The target is the zinc finger SWIM domain-containing protein of Candidatus Nitrososphaera gargensis.

Target sequence (possibly a single domain): MRNKRKISSQDLLGMLKRIDRAYGIVELNEKEPVILETDQKEKLYKVRSMKDKDRFYNVDTDIKTCTCPDFNFRFLKCKHIIAAEFASGAAT

Starting nanobody (both chains are numbered sequentially): QVQLVESGGGSVQAGGSLRLSCAASGSTSNIHVTGWYRQAPGKQRELVAAINSRGGANYADFVKGRFTISRDNAKNTVYLQMNSLKPEDTAVYYCKANVLYYTPGNYLAPYWGQGTQVTVSS

The two are predicted to dock like this:
């Protein structure tokens, strides 16, 4: 959910890169647990940092937030939010 | 450990304005994001707007510039200024805060207010 505005080619490239990286996280999650559902009712997840294997970020897929630096700086969807959304939709 | 109290709801005619307040008390230093939600009778609860600790804000598409979320850190209060109100904005409005705790482990805990009724008559 976001305000409509003109999307520059640089904005689109950034979005596509984040989507691509999110697919990488989901793919890794098939091999090791890097996306953890922590509260099904409140739609909360932990998603592991790709830079620091000992760090997990907290993701709320309801309000669309993440505790990672990218989200906290931009206040726009990061790869961790996208990955958690994919994992929640892929789970049956 | 965090309590949220909404206020500012009431009845107005279409086109009118209301300002909702969400006052937070308790251990408020680690609130990550605060959001406003609404729920009309028979409908699912929906996000209206969210604000982070540095004032970054996001809005639902249906807001279309009519609402503004803001914060006063000195008062631990988040506001929702609602302008150009329509009958379809009639709902109970809820405040939610996600608080980041570091012990035990790193996790978010959601806290909800009790809600405040907004009624917009045509």
């Amino acid at each position: 959910m976001r305000n409509k505005r003109k999307i520059s080619s640089q904005d689109l490239l950034g979005m596509l890169k984040r989507i691509d990286r999110a697919y990488g996280i989901v793919e890794l999650n098939e091999k090791e647990p890097v996306i953890l559902e922590t509260d099904q009712k409140e739609k909360l997840y932990k998603v592991r940092s790709m830079k620091d294997k000992d760090r997990f970020y907290n993701v709320d897929t309801d309000i669309k937030t993440c505790t990672c630096p990218d989200f906290n700086f931009r206040f726009l969807k990061c790869k961790h939010i996208i990955a958690a959304e994919f994992a929640s939709g892929a789970a049956t | 450990q965090v309590q949220l109290v909404e206020s500012g709801g009431g009845s107005v005619q279409a086109g009118g304005s209301l300002r909702l307040s969400c006052a937070a008390s308790g251990s408020t230093s680690n609130i990550h994001v605060t959001g406003w939600y609404r729920q009309a009778p028979g409908k699912q609860r929906e996000l209206v707007a969210a604000i982070n600790s540095r004032g970054g804000a996001n809005y639902a598409d249906f807001v279309k510039g009519r609402f503004t979320i803001s914060r006063d850190n000195a008062k631990n209060t988040v506001y929702l200024q609602m302008n150009s109100l329509k009958p379809e904005d009639t709902a109970v409005y809820y405040c939610k805060a996600n608080v980041l705790y570091y012990t035990p482990g790193n996790y978010l805990a959601p806290y909800w207010g009790q809600g405040t009724q907004v009624t917009v008559s045509s």

All structures and effects on binding described here come from a computer model, not from measurement.

## Mutant 1

What does G56→A, in the binder's CDR2, do to the starting design?

Prediction: The mutant is predicted to bind better. Glycine only grazes target F75, whereas alanine rests against it, and binder N58 gains contact with target M1. The added methyl group probably gives the aromatic ring a small nonpolar surface to lean on. This mutant becomes the reference.

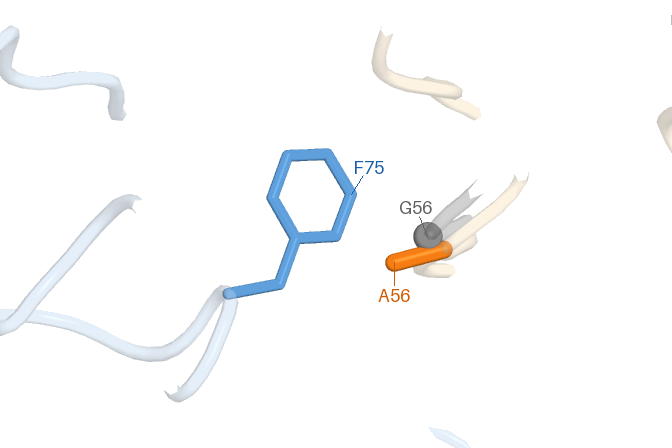
G56→A beside target F75, with the old side chain in gray, the new one in orange and target residues in blue. Dashes in these pictures mark polar contacts in a single prediction; the text counts only contacts that most of the models share.

## Mutant 2

How does the binder fare with G35→M in CDR1 + Y107→E in CDR3?

Prediction: It falls far behind in the prediction, and the model cannot place it reliably. In the reference, G35 lightly touches target I63, and Y107 skims target K46 and N58. Methionine may be too large for a glycine's space, or glutamate a poor substitute for the ring, but the two effects cannot be separated. Neither replacement is kept.

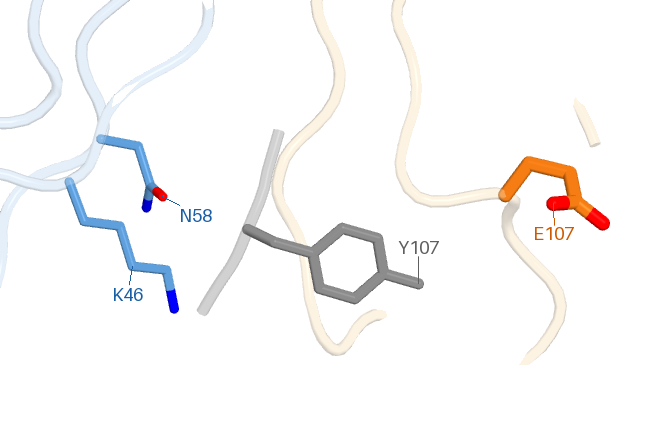
Y107→E laid onto the reference pose, near target K46 and N58.

## Mutant 3

What follows from N52→G in CDR2 + L108→Y in CDR3?

Prediction: Predicted affinity increases. Position 52 gives up most of its contact with target F75. L108 lies against target N58, and tyrosine keeps that contact while reaching target L44 and T67 and hydrogen bonding to T65. A broad ring with a hydroxyl plausibly suits this partly polar surface, though neither replacement is tested alone. Both enter the reference.

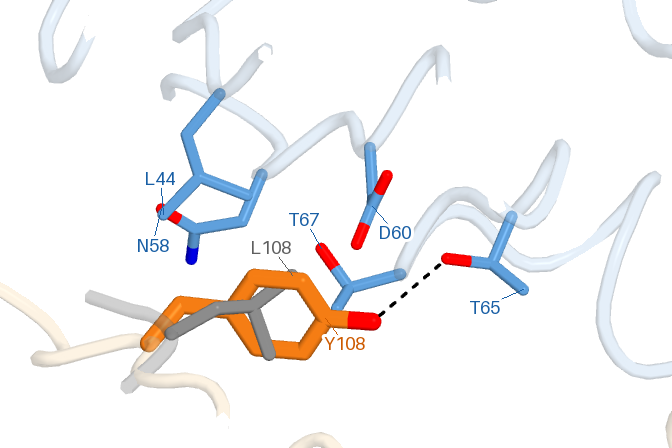
L108→Y among target L44, N58, D60, T65 and T67.

## Mutant 4

Does N98→F, in CDR3, help or hurt?

Prediction: The calculation strongly disfavors it, and yields no dependable complex. Binder N98 hydrogen bonds to target D60 in the reference. Phenylalanine cannot make that bond and would bring a bulky nonpolar ring next to a carboxylate, either of which could explain the loss. N98 stays.

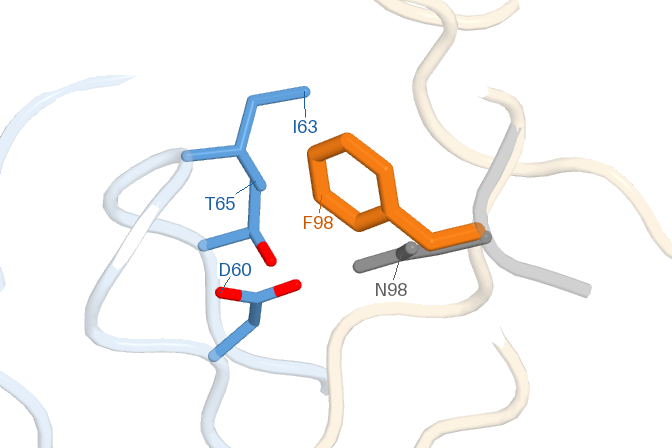
N98→F laid onto the reference pose, near target D60, I63 and T65.

## Mutant 5

What about N98→A + G105→L, both in CDR3?

Prediction: This pair is predicted to bind much worse, with no trustworthy pose. Alanine removes the hydrogen bond to target D60 without adding bulk, consistent with the bond itself mattering. However, binder G105 makes a backbone hydrogen bond to target K46, and leucine may disturb the loop shape behind it. The reference is unchanged.

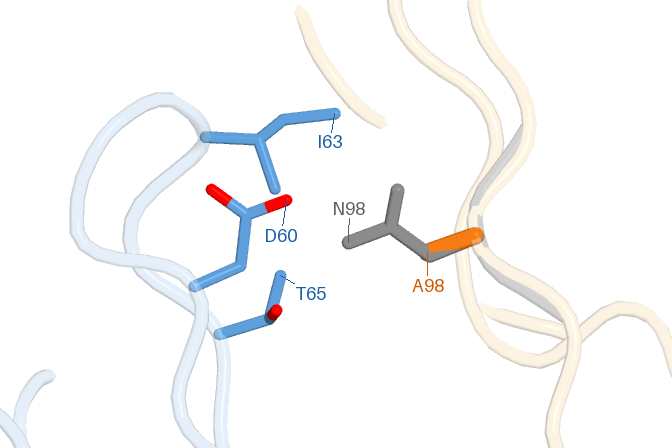
N98→A near target D60, I63 and T65.

## Mutant 6

How does the calculation treat P110→D, late in CDR3?

Prediction: Predicted affinity drops sharply, and the binder's placement becomes uncertain. P110 sits against target E42 and L44. Aspartate would put a negative charge near E42 and D60, while giving up a nonpolar ring that also stiffens the loop. Repulsion and lost shape are both plausible causes, and proline is retained.

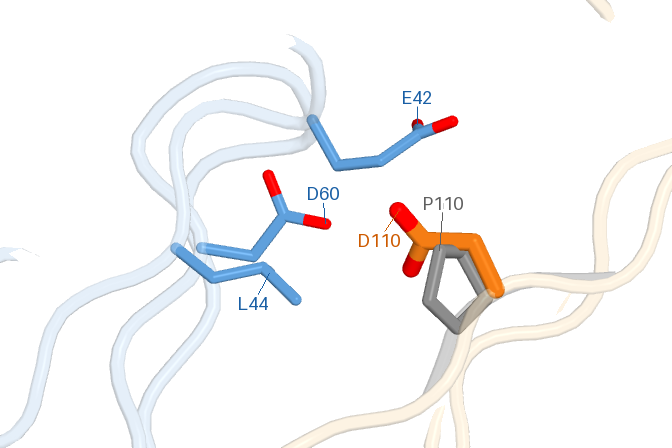
P110→D laid onto the reference pose, near target E42, L44 and D60.

## Mutant 7

What happens with I51→R in CDR2 + N98→K + P110→R in CDR3?

Prediction: The mutant comes out far behind in the prediction, without a reliable pose. In the reference, I51 brushes target F75, N98 bonds to D60, and P110 meets E42 and L44. Positive charges might seem suited to these acidic residues, but long side chains may not fit where compact ones sit. Arginine at 51 could also upset the nanobody's fold. None is carried forward.

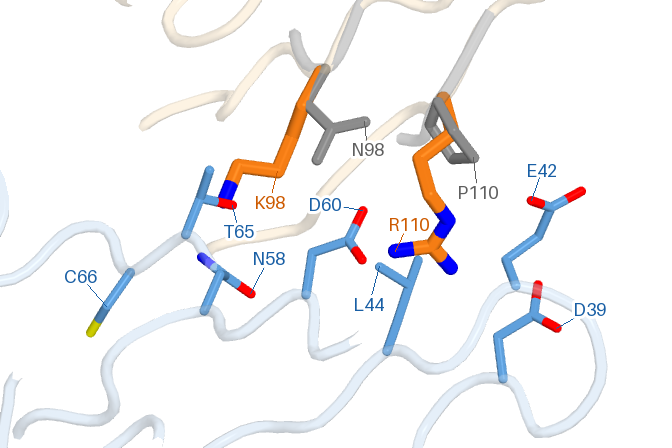
P110→R and N98→K laid onto the reference pose, with target residues including E42, L44 and D60.

## Mutant 8

Where does V33→N in CDR1 + I51→L in CDR2 leave the binder?

Prediction: It is heavily disfavored by the calculation, which finds no convincing arrangement. Binder V33 nestles among target I63, T65 and F75, while I51 only grazes F75. A polar amide in that largely nonpolar patch is the likelier problem, although leucine may contribute. Both replacements are dropped.

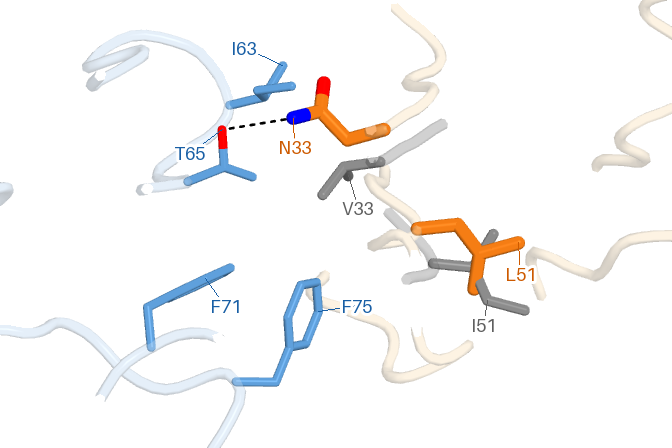
V33→N and I51→L near target I63, T65, F71 and F75.

## Mutant 9

What is the effect of A57→N in CDR2 + N106→L in CDR3?

Prediction: Predicted affinity decreases greatly, and the model cannot settle on a complex. A57 makes only faint contact with target N3 and F75, as does N106 with target K46 and N58. These contacts do not explain so large a loss, though altered loop shapes might. The reference stands.

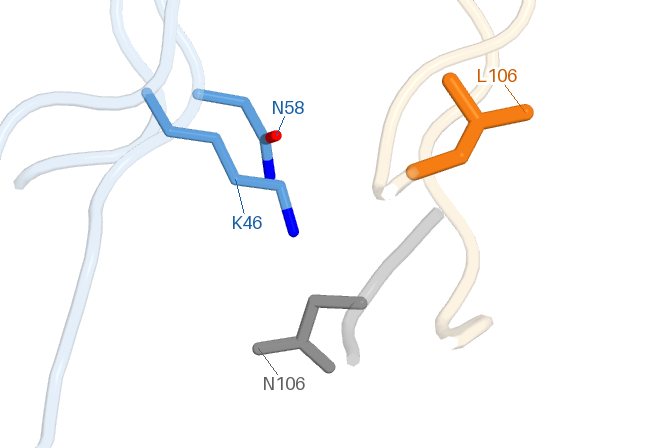
N106→L laid onto the reference pose, near target K46 and N58.

## Mutant 10

How does A56→V, in CDR2, compare with the reference?

Prediction: Valine is predicted to bind far worse. It still lies against target F75. Binder Y37 even gains a hydrogen bond to the backbone of target I63, and Y108 reaches target V59 and D60, so the contacts do not account for the decline. Alanine ranks above both glycine and valine, suggesting that this site suits a methyl group but not a branched side chain. A56 remains.

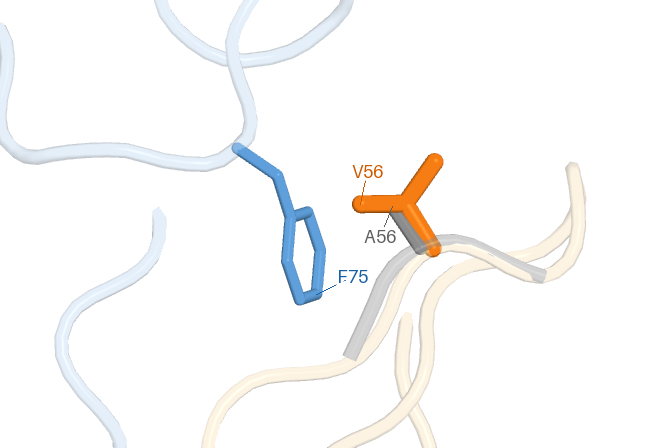
A56→V beside target F75.

## Mutant 11

What comes of I51→V in CDR2 + L100→N + Y108→Q in CDR3?

Prediction: The calculation strongly disfavors the combination and gives no credible pose. I51 is marginal to target F75, but L100 leans on target T67, and Y108 covers L44, N58 and T67 while bonding to T65. The two amides probably supply too little nonpolar surface for this patch, though no single replacement can be blamed. All are set aside.

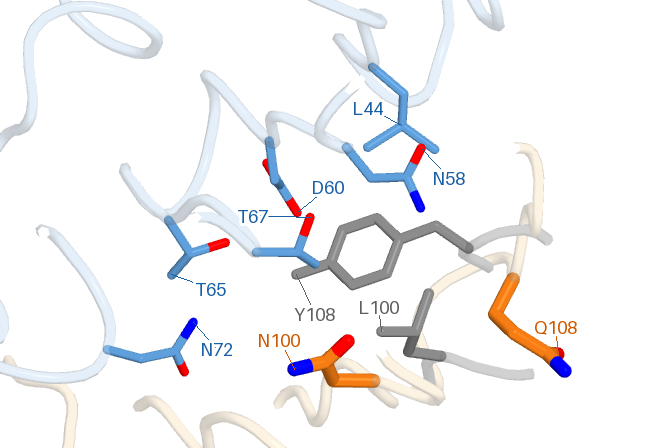
Y108→Q and L100→N, with target residues including L44, N58, T65 and T67.

## Mutant 12

How does T34→V in CDR1 + N58→R + Y59→W in CDR2 turn out?

Prediction: It comes out ahead in the prediction. Binder N58 lies against target F75 and hydrogen bonds to its backbone. Arginine keeps the nonpolar contact, adds target R2, and bonds instead to the backbone of I63 and K64. Its length and hydrogen-bond donors seem well suited to reaching backbone carbonyls.

Position 34 still only brushes target I63, and position 59 goes from grazing R2 to grazing M1 and R2. Arginine is thus the likeliest contributor, but it is not isolated. All three replacements join the reference.

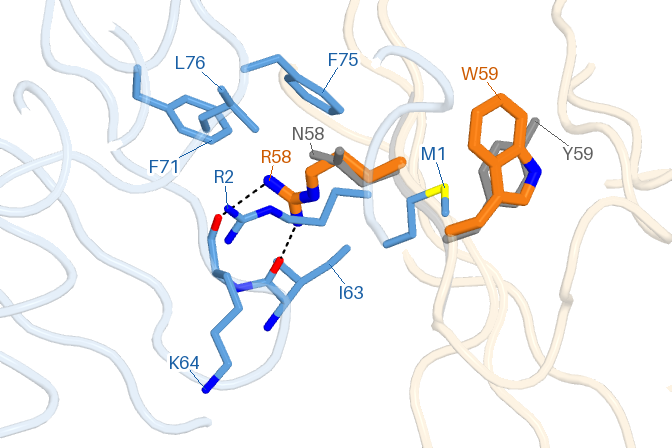
N58→R and Y59→W, with target residues including M1, R2, I63, K64 and F75.

## Mutant 13

What do R54→Y + A57→G do in CDR2?

Prediction: Predicted affinity decreases. Binder R54 hydrogen bonds to the backbone of target N72 and F73, whereas tyrosine merely skims N72. Glycine at 57 loses a faint contact with target R2 and still brushes F75. Binder Y108 gains contact with target L44 and V59, apparently too little to offset the lost bonds or a looser loop. The reference is kept.

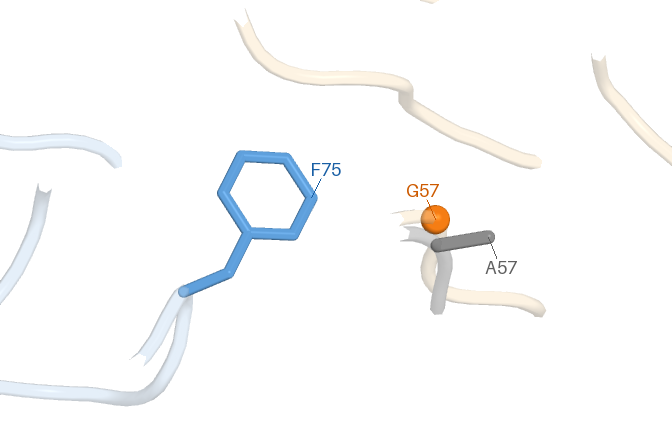
A57→G near target F75.

## Mutant 14

Are R54→K + R58→V, both in CDR2, favored or disfavored?

Prediction: They are strongly disfavored by the calculation, and the complex is left unresolved. The reference arginines bond to the target backbone, R54 at N72 and F73, and R58 at I63 and K64. Lysine keeps the charge but lacks the broad guanidinium group, while valine is short and has no side-chain donor. Losing these bonds is a plausible cause, with each position's share unknown. Both arginines stay.

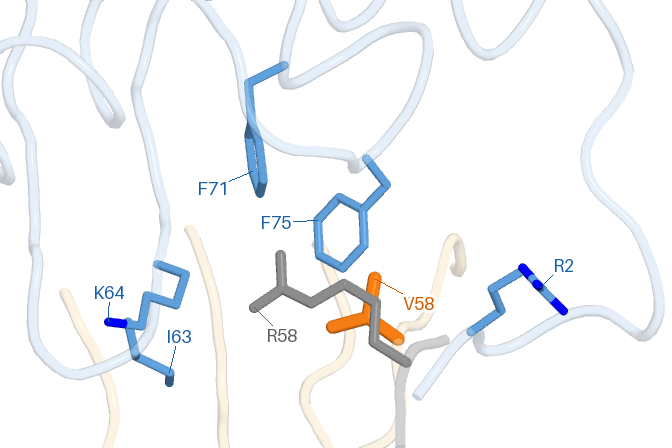
R58→V near target R2, I63, K64, F71 and F75.

## Mutant 15

What results from I51→N + G52→A in CDR2 + G105→S in CDR3?

Prediction: The mutant is predicted to bind worse. Position 51 still grazes target F75, alanine at 52 makes fuller contact with that ring, and serine preserves the backbone hydrogen bond to target K46. The contacts leave the decline unexplained. A polar residue at 51 or reduced freedom at the former glycines might be responsible. None is adopted.

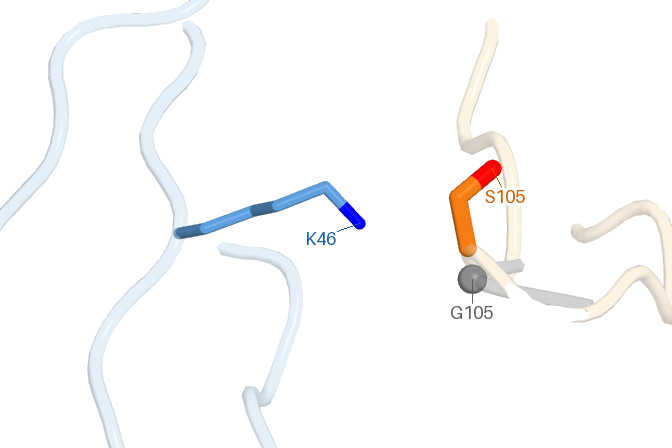
G105→S beside target K46.

## Mutant 16

Does the reversal W59→Y, in CDR2, make a difference?

Prediction: Predicted affinity is essentially unchanged. Either ring touches target M1 and R2 only lightly, and binder L47 and R58 gain contact with M1. This edge position seems to accept both aromatics, suggesting that tryptophan contributes little to the gain in mutant 12. The reference keeps W59.

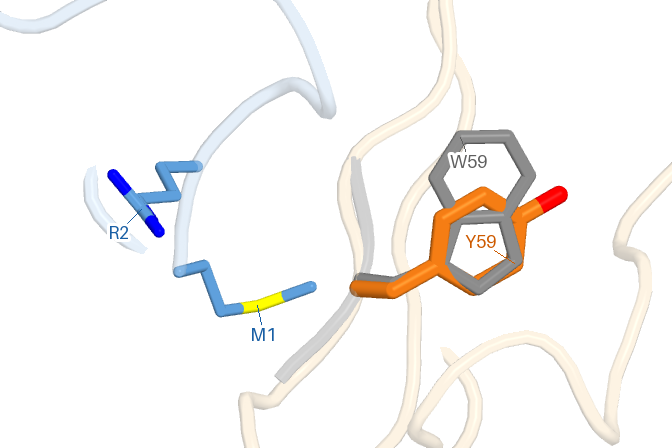
W59→Y near target M1 and R2.

## Mutant 17

How do A50→G + G52→Y, in CDR2, play out?

Prediction: The pair lands far behind in the prediction. Tyrosine spreads over target T65, F71 and F75, where glycine only brushes F75, but position 50 loses most of its contact with target I63. Binder V33 and R58 lose their packing against F75, and Y37 against I63.

Other contacts appear: binder V33 meets target I63, Y108 meets L44, and K96 forms a salt bridge with E42. The ring may be displacing well-fitted neighbors, though the missing methyl at 50 could matter too. Neither replacement is retained.

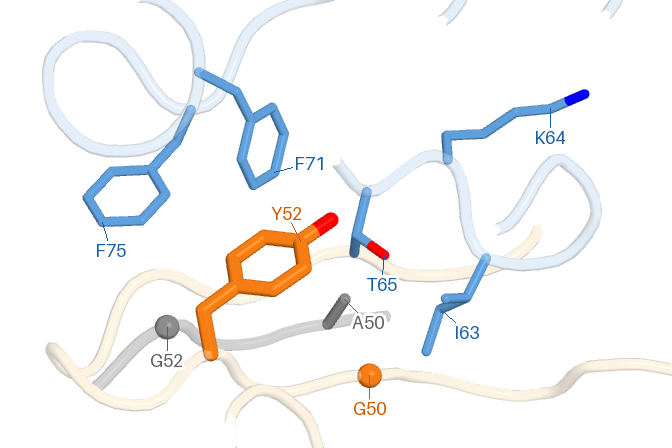
G52→Y and A50→G near target I63, K64, T65, F71 and F75.

## Mutant 18

What does H32→F do in CDR1?

Prediction: Predicted affinity falls steeply. Histidine rests on target T67 and F71 and hydrogen bonds to N72. Phenylalanine touches all of these plus C66, and binder V33 gains target I63, but the hydrogen bond is gone. The site appears to need a ring that can also make a polar contact. H32 stays.

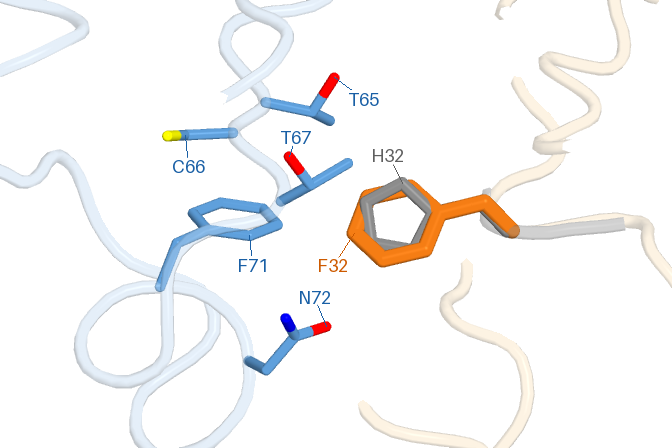
H32→F among target T65, C66, T67, F71 and N72.

## What the predictions favor

Which design comes out best overall? It is mutant 12, which carries T34→V + N52→G + G56→A + N58→R + Y59→W + L108→Y. It is predicted to bind far better than the starting design, and its interface is modelled with confidence.

Final sequence: QVQLVESGGGSVQAGGSLRLSCAASGSTSNIHVVGWYRQAPGKQRELVAAIGSRGAARWADFVKGRFTISRDNAKNTVYLQMNSLKPEDTAVYYCKANVLYYTPGNYYAPYWGQGTQVTVSS

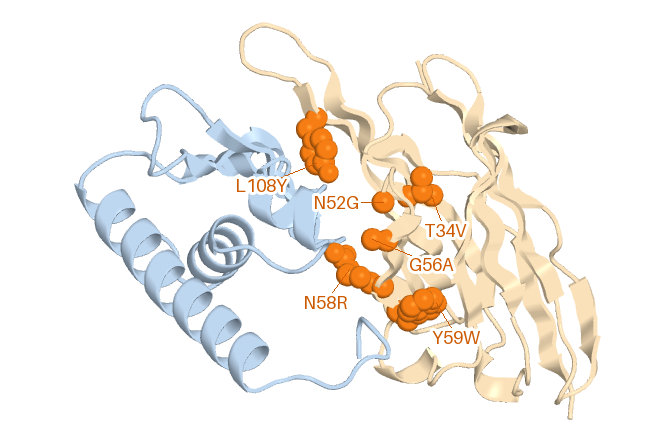
The final complex, with the target in pale blue, the binder in pale orange and side chains that differ from the start as orange spheres.

What, then, does this target want? Around target I63, T65 and F75, the predictions favor compact nonpolar side chains, as at binder V33, A50 and A56, supported by framework L47 and Y37. The best design leaves position 52 as glycine. It reaches the target's backbone with arginines at 54 and 58, while position 59 accepts tyrosine or tryptophan.

The target's acidic residues meet polar partners. Binder K96 forms salt bridges with D60 and D62, N98 hydrogen bonds to D60, Y37 to D62, and W112 to E42, though only N98 among these is varied. Rings that both pack and hydrogen bond are favored at H32, by target N72, and Y108, by target T65. Binder L100 and P110 add nonpolar contact, and the backbone of G105 and N106 holds target K46.

The single replacements warn most clearly against branching at 56, a purely nonpolar ring at 32 or 98, and an acid at 110. The combined mutants suggest caution with bulk at 52, amides at 33, 100 and 108, and removal of the arginines. Extra contacts are no guarantee of higher predicted affinity, especially when they cost an existing hydrogen bond or a close fit.